# Designing a nanobody against a cation transporter dimerization domain

The target is a cation transporter dimerization domain-containing protein from an uncultured Pseudoalteromonas species.

Target sequence: LMDKELPDEEKQSIFDIAKMHPDVHGVHGIRTRQGGKIKFIQMHLELDDDLSLIRAHNVADEVEKMIVDCFESEVDILIHLDPLSVVVKH

Starting nanobody, numbered sequentially along the chain like the target: QVQLQESGGGLVQAGGSLRLSCAASGTSDRINIAGWYRQAPGKERELVASILPRGLTNYADSVKGRFTISRDNAKNTVYLQMNSLKPEDTAVYYCAVSLLPLPYGSDSSFYWGQGTQVTVSS

A model of the two together, with the target as the first chain:
């Protein structure tokens, strides 16, 4: 399960889709793998500290929907939400 | 050097239509993902419509059924057809595109147009 990442073009699309959302200020930690017919995607979205829990949840759902729609295969996605104030410069 | 040229904005009466265009030049790379954003004075920028690599489209609830995003890959151009326009649609509209191939993870993954004013009078 660890031996195949998604193609670079698909990884770029995942990044671009997440960054399209106006409430997403940054994206990092994208990890991907192909497990049979399922694409596994993990990422961190950097959001304003000021967002309510409900709004932050909706942002994640909106991003997830767009990523799932981008792929014809089944997608298992885990989105971690990082408030900007806790994002470490890398 | 990639350049985006937006066109098609202007003044229109409520109920009217406009078609915005966004042409990418200075590159042989093709558009991967594109979006149209708008920003009215004193408001946050919002994503109005997007088109994804497989041609899937997404729309803000406020424009569903009235706006259609499309693209012409031969011309490296993205369009926004805006029908049944309302005064609330008044804003500066911006095109943003990503091109393939681009460096993964770059903060400059999207190219932005200059903005085109759309004004809908009642």
């Amino acid at each position: 399960l660890m031996d195949k990442e998604l193609p670079d073009e698909e990884k770029q699309s995942i990044f671009d889709i997440a960054k399209m959302h106006p409430d997403v200020h940054g994206v990092h930690g994208i990890r991907t793998r192909q497990g049979g017919k399922i694409k596994f995607i993990q990422m961190h979205l950097e959001l304003d500290d000021d967002l309510s829990l409900i709004r932050a949840h909706n942002v994640a759902d909106e991003v997830e929907k767009m990523i799932v729609d981008c792929f014809e295969s089944e997608v298992d996605i885990l989105i971690h939400l990082d408030p900007l104030s806790v994002v470490v410069k890398h | 050097q990639v350049q985006l040229q937006e066109s098609g904005g202007g003044l229109v009466q409520a109920g009217g239509s406009l078609r915005l265009s966004c042409a990418a030049s200075g590159t042989s790379d093709r558009i991967n993902i594109a979006g149209w954003y708008r920003q009215a004075p004193g408001k946050e920028r919002e994503l109005v419509a997007s088109i994804l690599p497989r041609g899937l489209t997404n729309y803000a609830d406020s424009v569903k059924g009235r706006f259609t995003i499309s693209r012409d890959n031969a011309k490296n151009t993205v369009y926004l057809q805006m029908n049944s326009l309302k005064p609330e649609d008044t804003a500066v509209y911006y095109c943003a595109v990503s091109l393939l191939p681009l460096p993964y993870g770059s903060d400059s993954s999207f190219y932005w147009g200059q903005g085109t004013q759309v004004t809908v009078s009642s």

Every structure and binding outcome here is a computer prediction, not a laboratory measurement.

## Round 1: R54S

Predicted engagement of the target wanes with R54S. In the binder's CDR2, R54 forms a salt bridge with E72 on a target loop. Serine is too short and lacks the charge to replace it, and the variant cannot be placed reliably. The bridge probably helps anchor the starting design, which remains the working design.

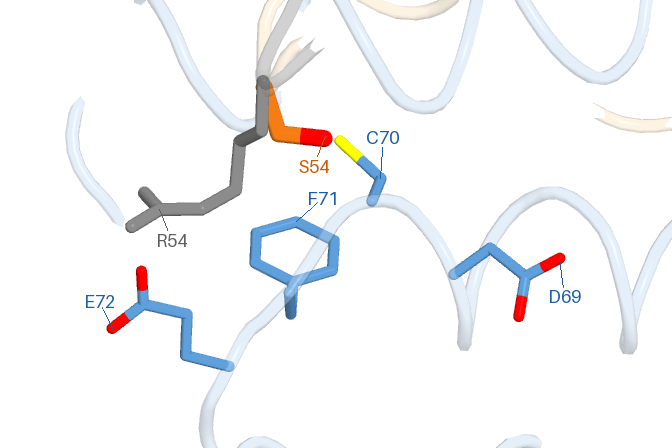
R54S near target D69, C70, F71 and E72, with the old side chain gray, the new one orange and target residues blue. Only one of the repeated predictions is pictured each time, with dashes for its possible hydrogen bonds; some don't hold up in repeat predictions, and the text doesn't count them.

## Round 2: G105Q

G105Q and the working design come out about equal in predicted binding. The CDR3 glycine skims target Q12 and F15, and glutamine only skims Q12. A polar side chain seems to add little here, and glycine stays.

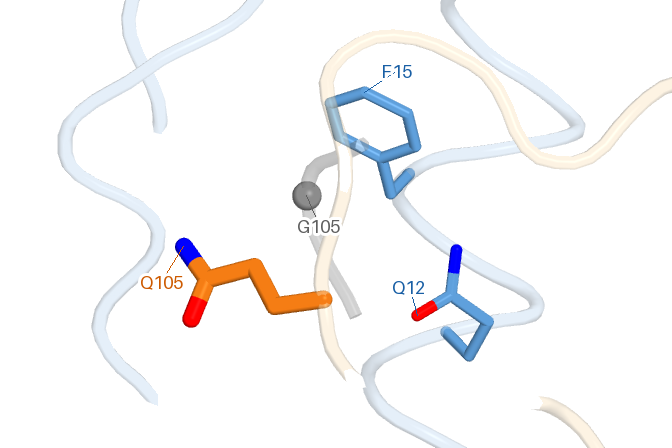
G105Q beside target Q12 and F15.

## Round 3: Y104N

Y104N is predicted to roughly preserve affinity. The CDR3 tyrosine rests against target K11, F15 and I30 and makes a backbone hydrogen bond to Q12, whereas asparagine just brushes D8 and Q12. Binder L102 picks up target Q12, but the contacts don't really explain why losing the ring costs so little. The swap is not kept.

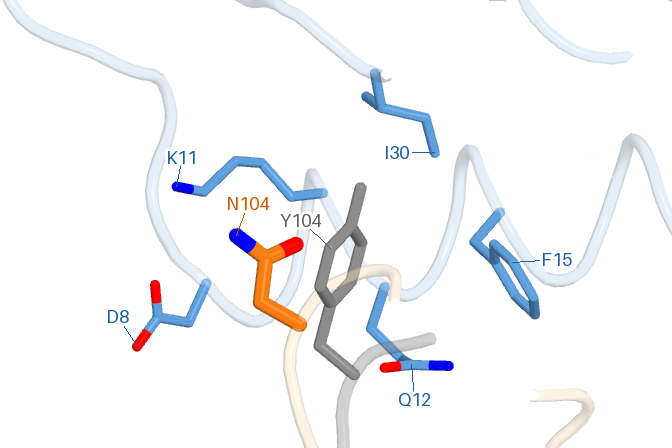
Y104N with target D8, K11, Q12, F15 and I30.

## Round 4: N32H and G105F

With N32H and G105F introduced, modelled binding improves. In CDR1, histidine keeps asparagine's hydrogen bond to target S13. The bigger change is F105, which covers target K11, Q12, F15 and I30, taking the last over from binder Y104. An aromatic ring plausibly suits this partly greasy patch better than glycine or glutamine, though the credit can't be divided between the swaps. Both join the working design.

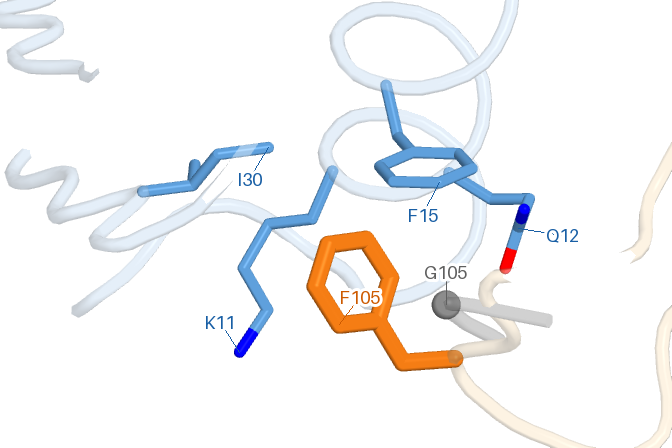
G105F against target K11, Q12, F15 and I30, with the old binder laid onto the new pose.

## Round 5: F105L and S106D

Checked in silico, F105L with S106D looks like a downgrade. Leucine only grazes target K11 and Q12, giving up F15 and I30, while aspartate loses serine's light touch on Q12 and F15. Either the smaller side chain or the new charge in CDR3 could be responsible. Neither is kept.

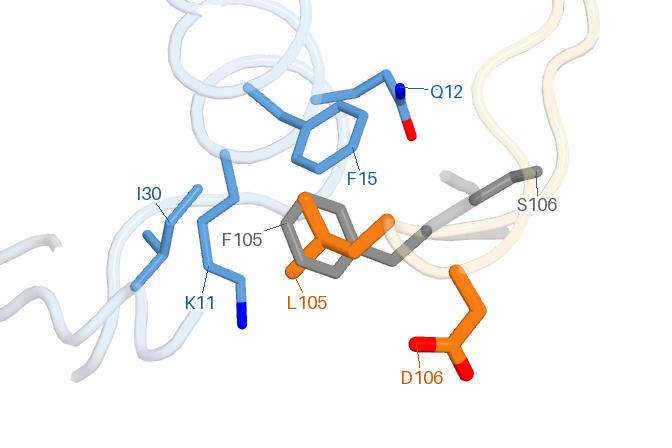
F105L and S106D near target K11, Q12, F15 and I30.

## Round 6: L52I

L52I is predicted to compromise binding. The CDR2 leucine leans on target M66, but isoleucine meets D69 and C70 instead, and binder F105 loses target F15 and I30. Branching closer to the backbone may be a poor fit for this helix surface. Leucine stays.

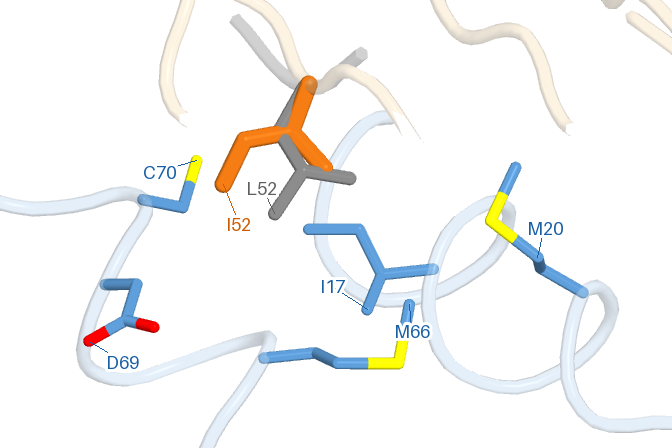
L52I among target I17, M20, M66, D69 and C70.

## Round 7: G35F

Computed engagement falls sharply with G35F. This CDR1 glycine lies just within reach of target M20, and with phenylalanine no dependable complex emerges. There is probably no room for a ring, so the swap is dropped.

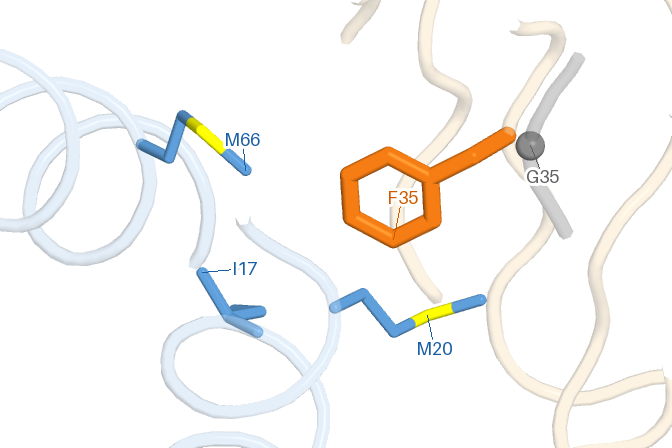
G35F near target I17, M20 and M66.

## Round 8: L52F and P101I

L52F plus P101I is stronger than the working design in the prediction. Where leucine reached only target M66, F52 spans I17, M66, D69 and C70, bridging two helices with a broad hydrophobic face. In CDR3, I101 makes a backbone hydrogen bond to target Q12, where proline had no lasting contact.

Binder H32 also gains target E9 and Q12, and framework L47 gains M66, while binder R54 loses its salt bridge. Either swap could drive the gain, and both carry forward.

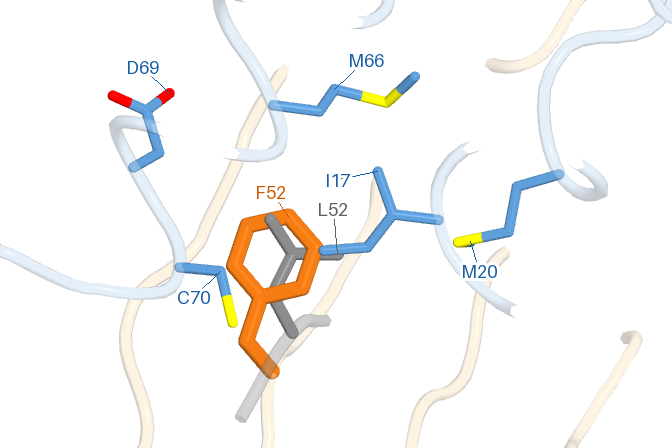
L52F with target I17, M20, M66, D69 and C70.

## Round 9: A34P and P53R

A34P with P53R is predicted to lower affinity severely. Binder A34 only skims target M20, and P53 skims E9, S13 and C70, yet the variant has no trustworthy placement. Adding a proline to CDR1 and removing one from CDR2 may distort the backbone beside key contacts. Both are discarded.

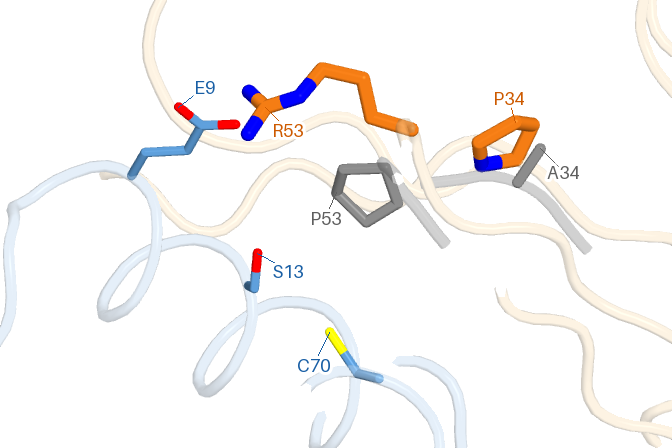
P53R and A34P near target E9, S13 and C70, with the variant laid onto the earlier pose.

## Round 10: L100V

When L100V enters the working design, predicted binding improves. The CDR3 leucine sat against target E9, while valine merely grazes Q12. Around it, binder L102 gains target E9 and Q12, F105 gains Q12, and Y104 lets go of D8, K11 and Q12. The smaller residue seems to help by letting the loop settle differently. It is kept.

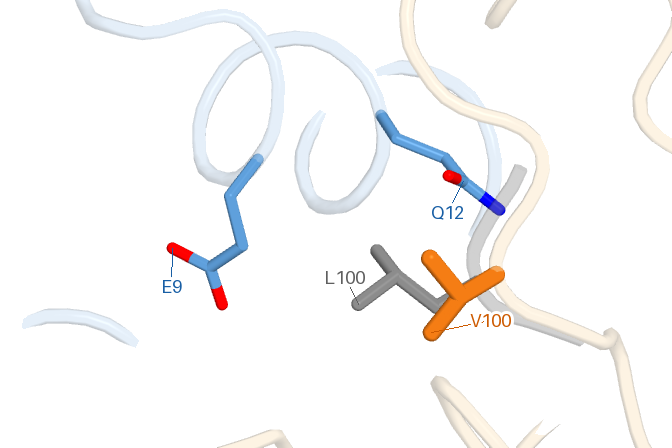
L100V beside target E9 and Q12.

## Round 11: I33L and S98R

In silico, I33L with S98R looks like a major downgrade. Binder I33 nestles against S13, D16, I17 and M20 along a target helix, and binder S98 hydrogen-bonds to D16. The variant finds no convincing position. Arginine could in principle pair with D16, but its bulk, or leucine's different shape, may spoil a snug fit. Neither stays.

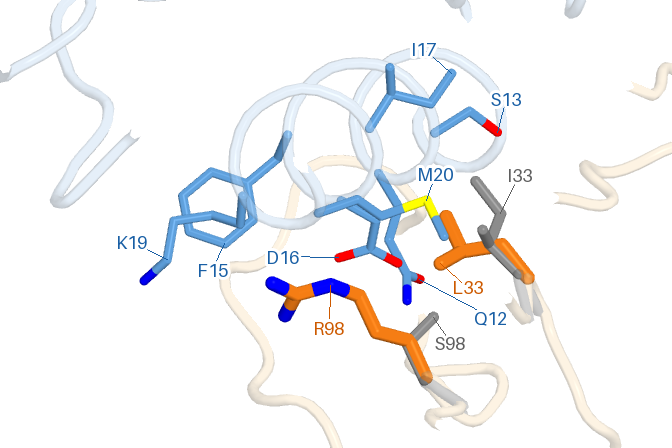
I33L and S98R along the target helix from Q12 to M20, with the variant laid onto the earlier pose.

## Round 12: F52N and T57I

F52N with T57I appears to hurt modelled binding badly. Asparagine gives up the ring's hold on target I17 and M66 and only brushes D69 and C70. Its CDR2 neighbor I57 loses threonine's faint contact with target D69. Lost hydrophobic cover is the likelier cause, though it isn't isolated, and the pair is rejected.

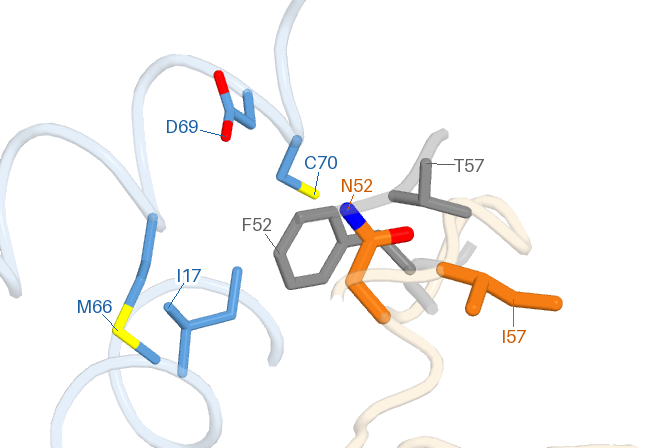
F52N and T57I near target I17, M66, D69 and C70.

## Round 13: S50R and F52Y

Predicted engagement drops steeply with S50R and F52Y. Binder S50 tucks against target M20, next to the patch F52 covers, and the variant cannot be positioned with confidence. Both a long charged side chain and an added hydroxyl could be unwelcome in this greasy area. The working design stands.

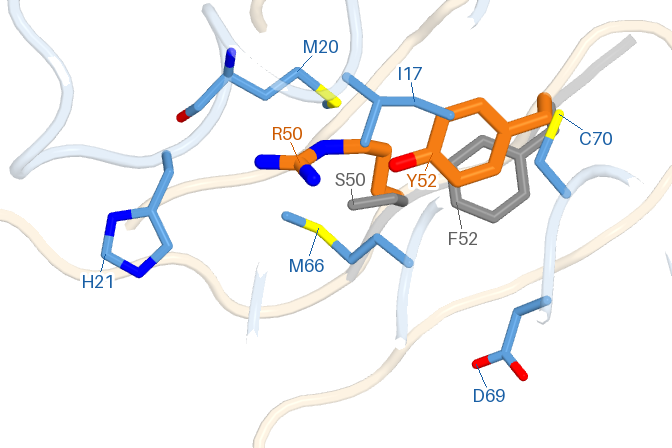
F52Y and S50R near target I17, M20, M66 and C70, with the variant laid onto the earlier pose.

## Round 14: I33Y and G35K

I33Y plus G35K is far weaker than the working design in the model. Both original CDR1 residues face target M20, I33 closely and G35 lightly, and their replacements yield no reliable complex. Crowding would fit this result and the earlier G35F. Both swaps are dropped.

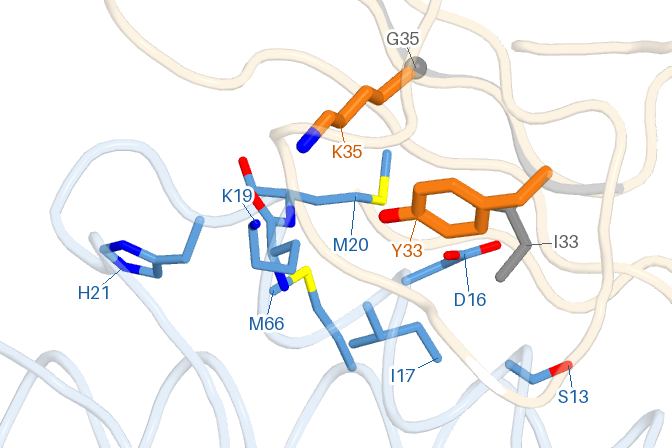
I33Y and G35K near target D16, I17, M20 and M66, with the variant laid onto the earlier pose.

## Round 15: V100Y

V100Y is predicted to be strongly affinity-lowering. Valine's light touch on target Q12 disappears, and tyrosine finds no consistent partner. The whole binder shifts, with H32 losing target Q12 and the S13 backbone, and L56 losing target E72. Valine beats both leucine and tyrosine, suggesting this position needs to be compact, and it stays.

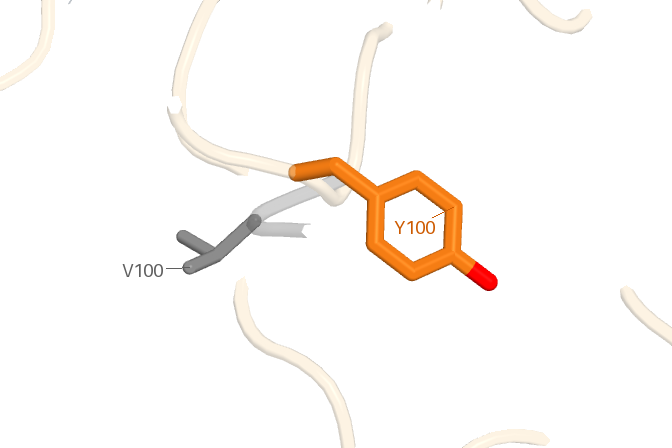
V100Y with the old binder laid onto the new pose and no target residue close enough to draw.

## Round 16: R54K and L56I

Introducing R54K and L56I leaves predicted binding essentially unchanged. By now binder R54 only grazes target E9, so lysine has little to lose by drifting clear. I56 keeps target E72 and trades D69 for C70, while binder F52 also loses D69. This part of CDR2 seems to tolerate conservative swaps, but they are not adopted.

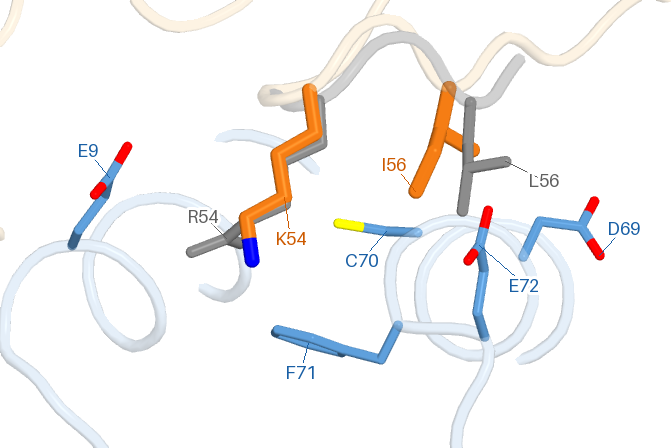
L56I and R54K near target E9, D69, C70 and E72.

## Round 17: H32D and F105Y

Computationally, H32D with F105Y looks like a steep downgrade. Binder H32 touches target E9 and Q12 and hydrogen-bonds to S13, while F105 covers target K11, Q12 and F15. The variant has no credible binding arrangement. Aspartate may be repelled by the acidic E9, or tyrosine's hydroxyl may fit poorly. Neither is kept.

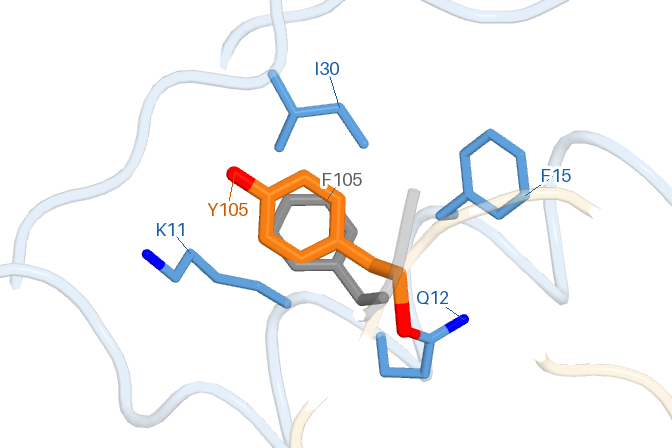
F105Y with target K11, Q12, F15 and I30.

## Round 18: N58E and I101P

N58E with I101P is predicted to undermine binding heavily. In CDR2, N58 rests on target M66 and hydrogen-bonds to D69. Glutamate holds neither, plausibly because D69 repels it. Restoring proline in CDR3 also removes the backbone bond to target Q12. Either loss could matter, and both swaps are dropped.

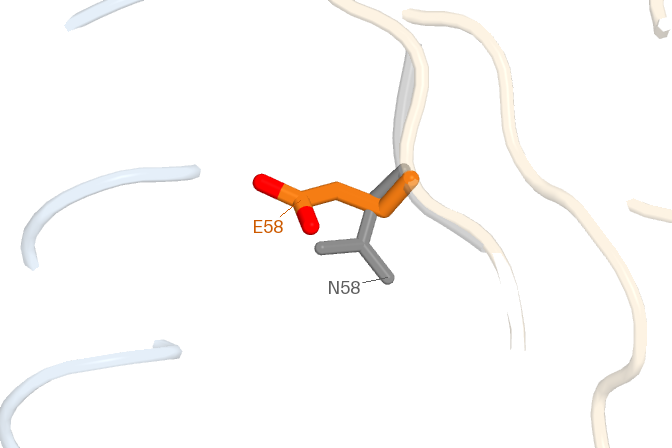
N58E with the old binder laid onto the new pose and no target residue close enough to draw.

## Round 19: I33F and N58D

Modelled engagement declines sharply with I33F and N58D, and no dependable complex forms. Phenylalanine may overfill isoleucine's place against target S13, D16, I17 and M20, while aspartate again puts a negative charge where the binder met target D69. The effects can't be separated, and neither swap is kept.

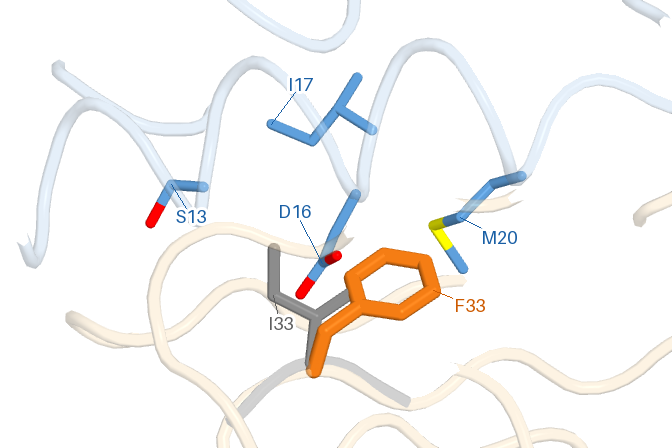
I33F against target S13, D16, I17 and M20, with the variant laid onto the earlier pose.

## The final design

The best design is the one from round 10, carrying N32H, L52F, L100V, P101I and G105F. It is predicted to bind far better than the start, with a confidently modelled interface.

Final sequence: QVQLQESGGGLVQAGGSLRLSCAASGTSDRIHIAGWYRQAPGKERELVASIFPRGLTNYADSVKGRFTISRDNAKNTVYLQMNSLKPEDTAVYYCAVSLVILPYFSDSSFYWGQGTQVTVSS

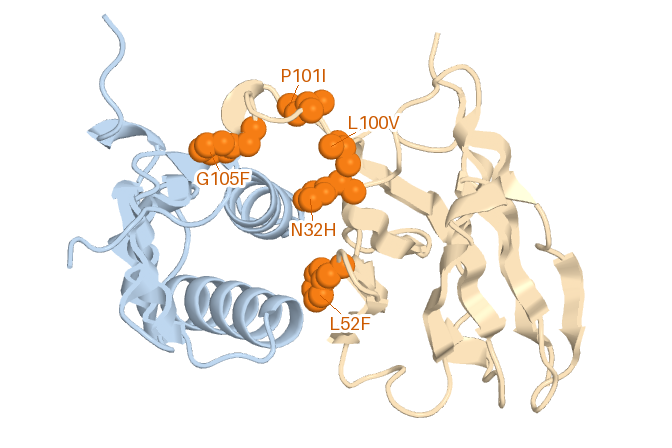
The final complex, with the target pale blue, the binder pale orange and side chains that differ from the start as orange spheres.

## What this target wants

The predictions favor hydrophobic cover across two target helices. Binder I33 and F52 cover target I17, M20, M66 and C70 between them, supported by L47, S50 and F110 around target M20. A second ring, binder F105, lies over target K11, Q12 and F15.

Hydrogen bonds surround this core: binder H32 to target S13, S98 and S108 to target D16, N58 to target D69, Y37 to the target's M20 backbone, and the CDR3 backbone at L99 and I101 to target Q12.

The clearest single-swap lessons favor glycine at binder position 35 and a compact valine at 100, and disfavor isoleucine at 52. Paired swaps suggest, less firmly, keeping isoleucine at 33, plain phenylalanine at 52 and 105, and serine at 50 and 98. The predictions argue against bulk crowded around target M20, and against acidic side chains at binder positions 32 and 58, which face the target's own E9 and D69.